# Mutating a minibinder against a Rhodobacterales helix-turn-helix protein

The starting design is a helical minibinder of 88 residues that cannot be placed with confidence on its target, a helix-turn-helix protein from Rhodobacterales.

Target sequence, possibly one domain of the protein: MRIMGINMKLDDYLKANSISGADFAKTIGVDAATVFRIRTGRVFPHRRTMQAIIIATGGQVSANDLIYVNDETGDQN

Starting design: PSPEERRRELAKMIARQYLNAYRNVFGKLKRRVERRGYATAADRELAERLVDHFREAYEWMQELGMPEAEEARRLLEEAEELVRRLRQ

Here is the predicted structure of the unmutated complex.
Amino acid sequence: MRIMGINMKLDDYLKANSISGADFAKTIGVDAATVFRIRTGRVFPHRRTMQAIIIATGGQVSANDLIYVNDETGDQN
Amino acid sequence: PSPEERRRELAKMIARQYLNAYRNVFGKLKRRVERRGYATAADRELAERLVDHFREAYEWMQELGMPEAEEARRLLEEAEELVRRLRQ
Repeated sequence: MRIMGINMKLDDYLKANSISGADFAKTIGVDAATVFRIRTGRVFPHRRTMQAIIIATGGQVSANDLIYVNDETGDQN
Repeated sequence: PSPEERRRELAKMIARQYLNAYRNVFGKLKRRVERRGYATAADRELAERLVDHFREAYEWMQELGMPEAEEARRLLEEAEELVRRLRQ
């Protein structure tokens, strides 16, 4: 565990580290579907899932990487 | 710093990020509904999810003893009011 100077989206983190969504879900103790919904911006993580993601990624994925990304997921009209 | 203290500091930092991110989403939703003059089904669903997330932020910040809990309470109340308005 160390401080990283680079933040990234969850999807980018998983790809960069060759981690499947299913394997990541096991690591943080959630359903694979939950990880899929978070990756695609369909669901915002609750506090426990948020903490688990940040810890598991060593801070490379932050809350701003997980929540702010839904600018496109709202109804654009 | 002890492991417990470090975990508590991390939790506080994450709770602030959590509230800030949902505040931004809520601001965008309010502006979009105001600009359009109506809310879509997706807008109503998002408003309901924001209530849930602001309630969680409030409870979390209360547990951590954070003064930001008051802002989370206010945002929760505003989001609940928006949900009621959009159901009409």

All structures and binding effects here are computed, and however plausible, none has been measured. Each variant is made from the best design so far and compared with it. Residues belong to the binder unless identified as the target's.

## D43R

This mutation reverses a charge on helix 2, where the uncertain pose leaves D43 with no known partner. Predicted affinity is essentially unchanged. R43 finds no lasting contact with the target, which may be why the reversal matters so little, and D43 stays.

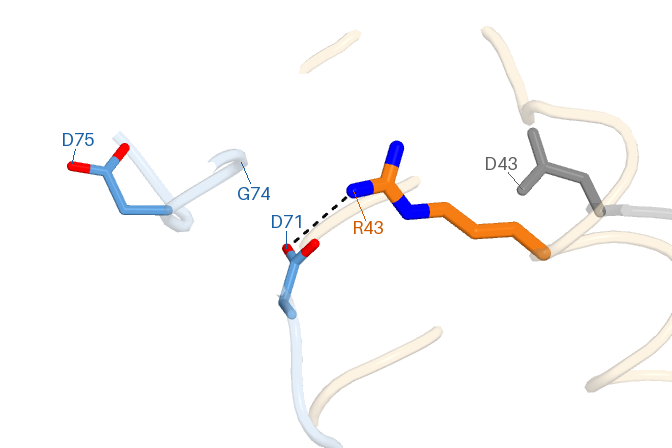
D43R near target D71, G74 and D75, with the old side chain gray, the new one orange and target residues blue. These views use one predicted model apiece and draw its polar contacts as dashes; some don't hold up in repeat predictions, and the text doesn't count them.

## E56K

Another helix 2 acid, again with no assignable contacts, becomes lysine. The mutation is predicted to be deleterious and is dropped. The binder still has no reliable placement, so contacts cannot explain the loss.

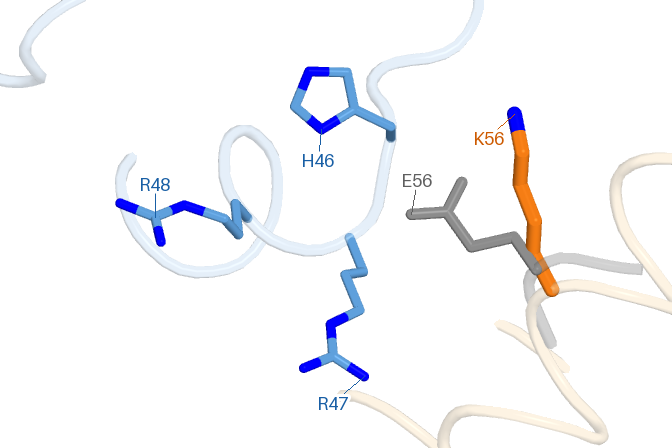
E56K with target H46, R47 and R48.

## K28I

On helix 1, K28, whose partners are likewise unknown, gives way to a branched hydrophobic residue. Predicted affinity increases, making this the best design so far. The binder now takes a defined pose, with I28 against target V69 and D71. A nonpolar side chain probably suits the valine better than a charged one does.

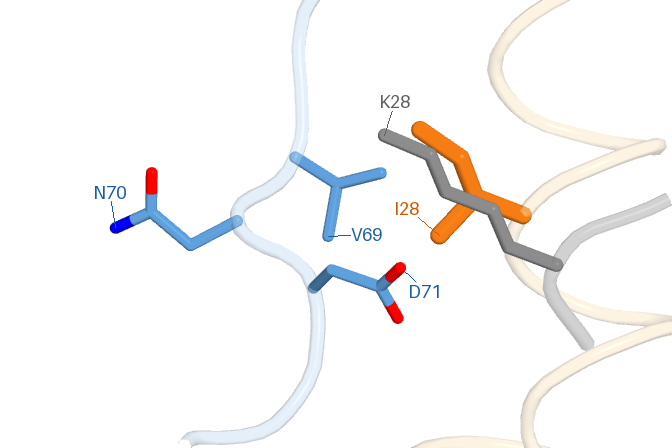
K28I beside target V69, N70 and D71.

## Q17M, Y22E, R35N and R36K

All four sit on helix 1. Q17 hydrogen-bonds to the backbone of target A63, and Y22 to that of target P45 while resting on target F44 and I67. R35 forms a salt bridge with target D71, and R36 grazes target E72.

The modelled interaction gets much weaker, and the variant, which has no dependable pose, is set aside. Losing two hydrogen bonds and putting a carboxylate beside hydrophobic residues could both contribute, but the effects cannot be separated.

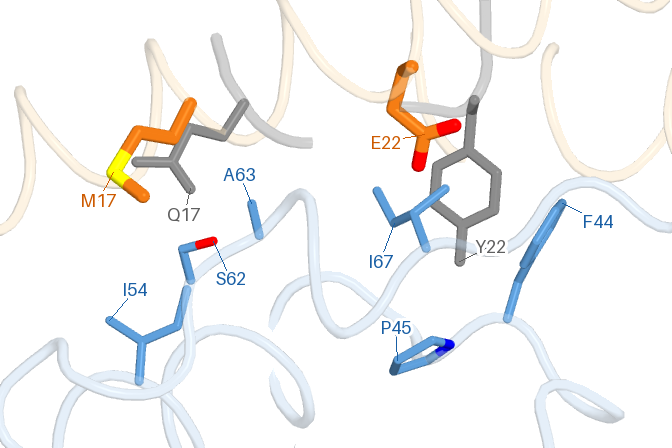
Q17M and Y22E among target F44, P45, A63 and I67.

## Y18W, R35Q, R36I and W60A

Y18 on helix 1 lies against target H46, R47 and M50, and W60 on helix 2 against target R47 and Q51. The two arginines near target D71 and E72 change with them.

Predicted affinity decreases sharply, the pose becomes uncertain, and nothing is kept. Enlarging one aromatic residue while removing the other plausibly disrupts the packing around target R47, though the R35 salt bridge goes too.

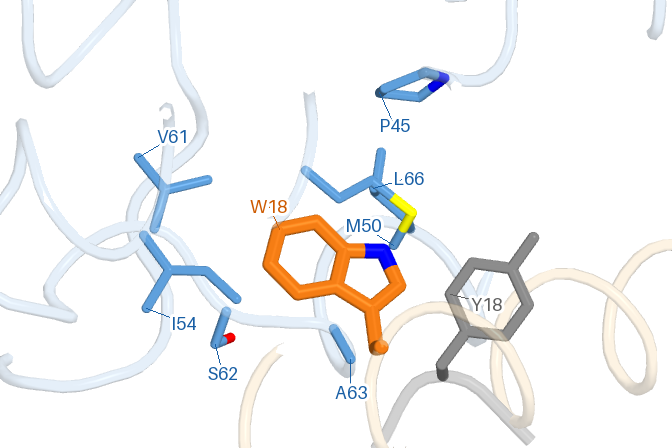
Y18W with target P45, M50, I54 and A63.

## I14V, A21I, I28H and R36H

Along helix 1, I14 contacts target Q51 and I54, A21 sits against target A63 and I67, I28 meets target V69 and D71, and R36 brushes target E72.

The combination is predicted to be strongly deleterious and is discarded. No clear pose remains. Isoleucine may be too bulky at position 21, while the mutations at 14 and 28 give up hydrophobic surface.

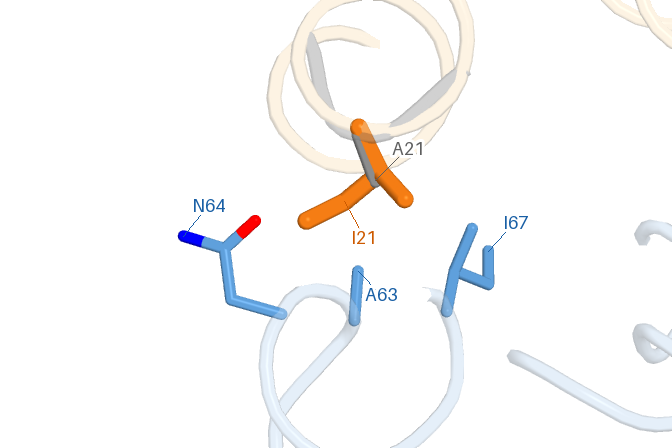
A21I, with the variant laid onto the earlier design's pose, near target A63, N64 and I67.

## R36H

Here R36, with its glancing contact to target E72, changes alone. The mutation is predicted to be neutral, and arginine is retained. H36 holds no persistent contact, so the previous loss more likely comes from positions 14, 21 or 28.

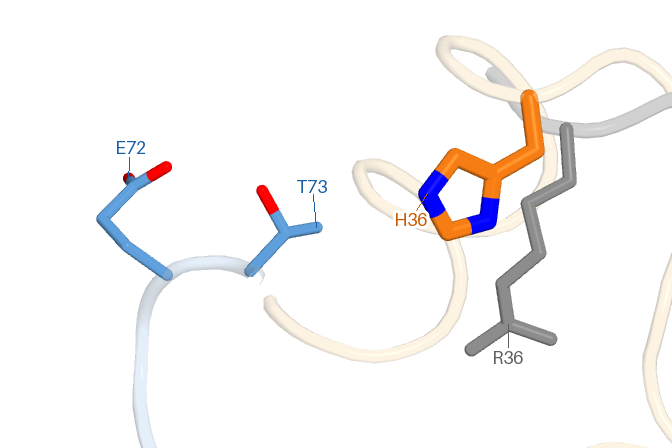
R36H near target E72 and T73.

## E56D

This shortens an acid by one methylene. In the current pose, E56 lies against target H46 and R47, hydrogen-bonding to the histidine and to the arginine's backbone.

The modelled interaction gets stronger, and D56 is carried forward. It gives up the hydrogen bond to target H46, keeps the other contacts and adds a salt bridge with target R47. E59 also pairs with that arginine, and I14 reaches target I55. The shorter side chain seems to place its charge better, and a nearby arginine would also account for lysine faring poorly here.

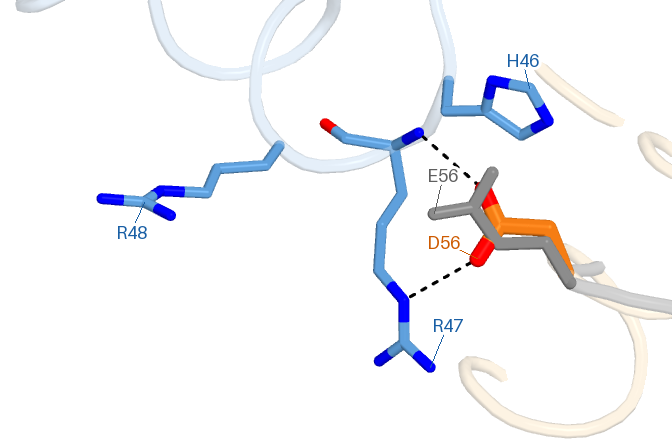
E56D beside target H46, R47 and R48.

## Y22L and V25L

Two helix 1 residues, a turn apart, become leucine. Y22 touches target F44 and I67 and hydrogen-bonds to the backbone of target P45, while V25 leans on target V69.

Predicted affinity increases greatly, and both mutations are kept. The binder shifts, with L22 on target F44 and L25 against target I67, Q76 and N77. I14, Q17 and Y18 gain contacts with target M50, S62 and F44, respectively. In exchange, Y18 leaves target H46, I28 leaves target V69, and the R35 salt bridge breaks. The pair apparently lets helix 1 seat better along its length, although neither leucine can be credited alone.

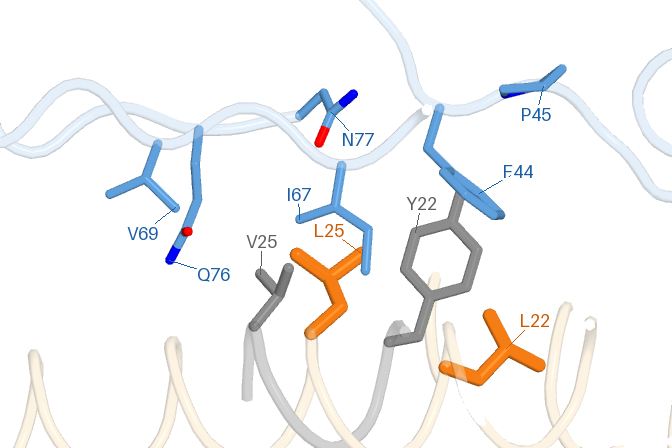
Y22L and V25L among target F44, I67, V69, Q76 and N77.

## N24Q, L29Y, R36Y and H53D

N24 hydrogen-bonds to target N64, while L29 and R36 only skim target Q76 and T73, respectively. On helix 2, H53 rests on target F44.

The modelled interaction becomes far weaker, so the set is dropped. In a shifted pose, Q24 preserves the hydrogen bond and touches target I67, but neither tyrosine engages, and D53 merely brushes target H46. Replacing the ring on target F44 with an acid is one plausible cost.

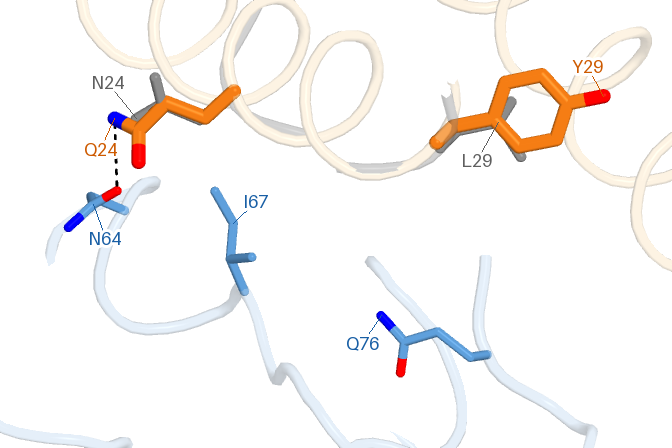
N24Q and L29Y with target N64, I67 and Q76.

## D56E

D56, which lies against target R47 and forms a salt bridge with it, returns to glutamate. Predicted affinity decreases, and aspartate stays. E56 recovers its hydrogen bonds to target H46 and the backbone of target R47 but lacks the salt bridge. Although E63 now pairs with that arginine, both comparisons of the two acids suggest that the ion pair from position 56 is the more useful contact.

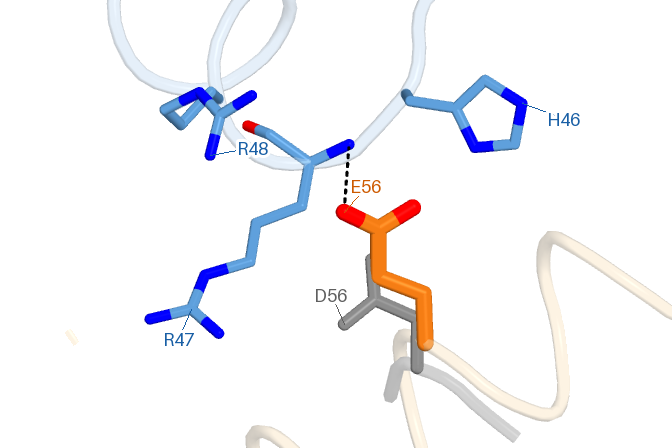
D56E beside target H46, R47 and R48.

## L10V, R23M, L46R and R49E

On helix 1, L10 touches target I55 and R23 has no regular partner. On helix 2, L46 grazes target Q76 and N77, and R49 hydrogen-bonds to the backbone of target N77.

Together these are predicted to be beneficial, and all four enter the best design so far. V10, M23 and E49 make no stable target contacts, and R46 is as peripheral as the leucine was. The backbone of L25 gains a hydrogen bond to target Q76, but the mutated residues' own contacts do not explain the improvement.

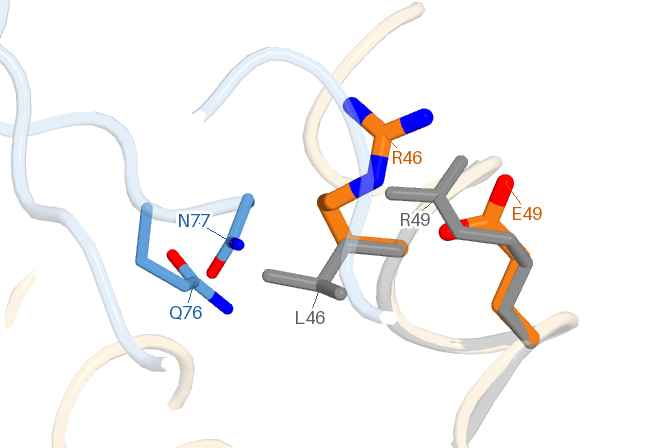
L46R and R49E near target Q76 and N77.

## Y18D, L25I, R46E and D56A

Y18 now nestles against target F44, R47 and M50, and L25 against target F44, I67 and Q76. R46 lightly touches the target's last two residues, and D56 pairs with target R47.

Predicted affinity decreases steeply, leaving no trustworthy pose, and the variant is abandoned. Likely causes include putting a charge where an aromatic ring was packed and removing the salt bridge, though neither is tested alone.

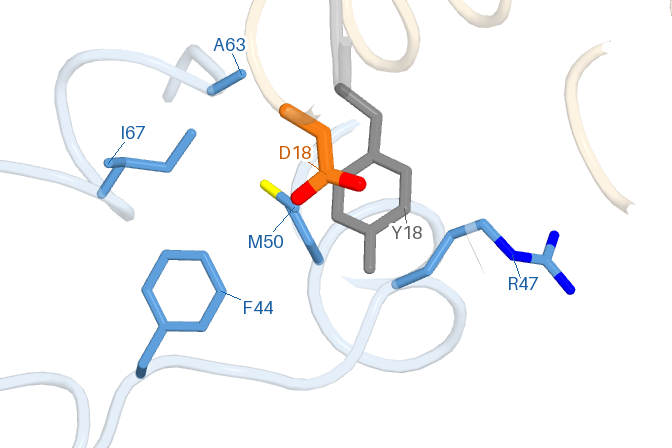
Y18D with target F44, R47 and M50.

## Y18W, N20S, N24W and I28W

Helix 1 receives three tryptophans and a serine. Beforehand, Y18 contacts target F44, R47 and M50, N20 skims target N64, N24 hydrogen-bonds to that same asparagine, and I28 rests on target Q76.

This set is predicted to be highly deleterious and is not kept. All three rings find partners: W18 adds target H46 and the backbone of target P45, W24 covers target I67 and V69, and W28 meets target V69 and the backbone of target N70. However, the binder moves, separating L25 from target Q76 and R32 from target G74. The added bulk may cost it its hold on the target's C-terminal tail.

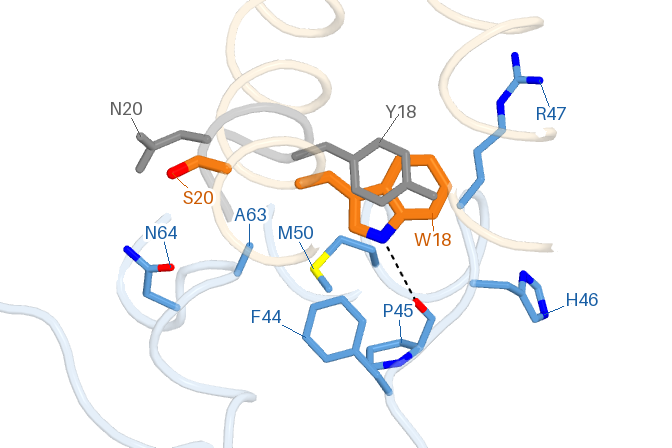
Y18W and N20S among target F44, P45, H46, R47, M50 and N64.

## Y18W and W60T

Both aromatic residues on target R47 change. Y18 also contacts target F44 and M50, and W60 target Q51.

The modelled interaction gets weaker, and both original residues stay. W18 trades target F44 for target H46 and a hydrogen bond to the backbone of target P45. T60 touches and hydrogen-bonds to target R47 but misses target Q51. As the pose shifts, I14 loses target M50 and I55, and L25 its hydrogen bond to target Q76. Every variant with W18 fares poorly, hinting that it is too large, but it never appears alone.

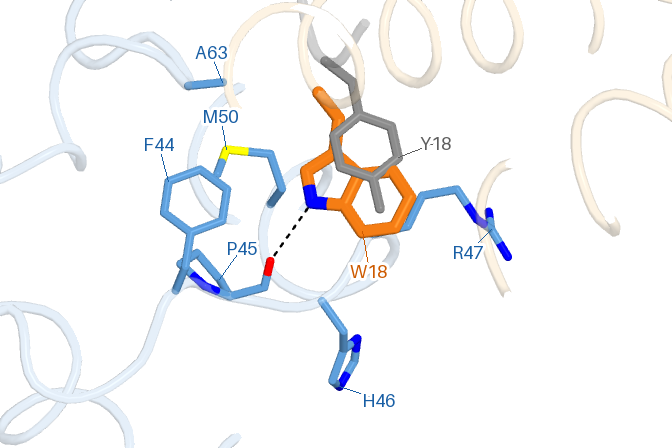
Y18W beside target F44, P45, H46, R47 and M50.

## I28K, R46L, M61L and E68D

I28, against target Q76, and R46, at the edge of target Q76 and N77, revert to their starting identities. M61 on helix 2 and E68 on helix 3 have no consistent target contacts.

A large decrease in predicted affinity follows, and none is retained. L46 reaches target F44, but K28, L61 and D68 find no steady partner. Several helix 1 residues gain target I67, while I14 loses target M50, Y18 loses target F44, and L25 loses its hydrogen bond to target Q76. Given the earlier result for K28I alone, lysine is the leading suspect.

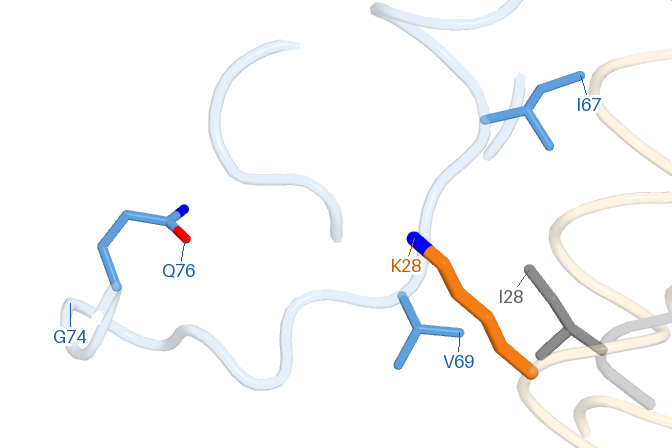
I28K near target I67, V69, G74 and Q76.

## A21L

A21, whose methyl group sits against target A63 and N64, grows into a leucine. The modelled interaction gets much weaker, and alanine stays. The binder can no longer be placed reliably, probably because helix 1 approaches the target too closely here to admit a larger side chain. That also fits the variant containing A21I.

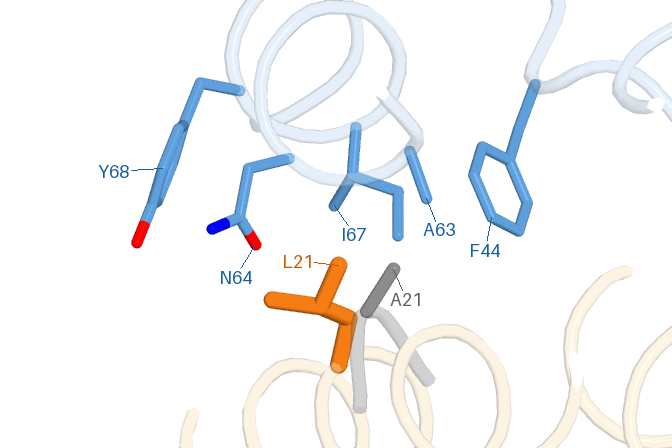
A21L with target F44, A63, N64 and I67.

## The final design

The best design overall carries K28I, E56D, Y22L, V25L, L10V, R23M, L46R and R49E. Its predicted affinity is far higher than that of the start, and its interface is modelled with confidence.

Final sequence: PSPEERRREVAKMIARQYLNALMNLFGILKRRVERRGYATAADRERAEELVDHFRDAYEWMQELGMPEAEEARRLLEEAEELVRRLRQ

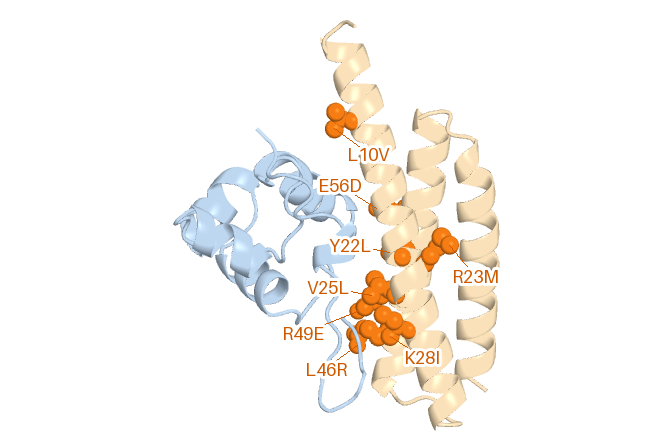
The final complex, with the target pale blue, the binder pale orange and side chains that differ from the start as orange spheres.

## What this target wants from a binder

The predictions favor a largely hydrophobic face on helix 1, with closely matched side-chain sizes. I14 covers target M50, Q51, I54 and I55, and the ring of Y18 meets target F44, R47 and M50. Position 21 stays small against target A63 and N64. L25, best accompanied by L22, spans target F44, I67 and Q76, and the aliphatic I28 also lies on target Q76.

Polar contacts border this face, though their individual worth is less certain. Q17 hydrogen-bonds to the backbone of target A63, and N24 to target N64. R32 engages target G74, D75 and Q76. R36 also pairs with target D75, although it is replaceable in an earlier pose. D43 sits close to that same acid, a possible repulsion untested in the final pose.

On helix 2, the predictions favor a short acid at 56 to pair with target R47, alongside W60 on target R47 and Q51 and H53 on target F44. Single mutations argue against leucine at 21, lysine at 28, and lysine or glutamate at 56. Combined mutations suggest, less firmly, avoiding acids at 18, 22 and 53, small residues at 60, and extra tryptophans along helix 1, which can add contacts while lowering predicted affinity.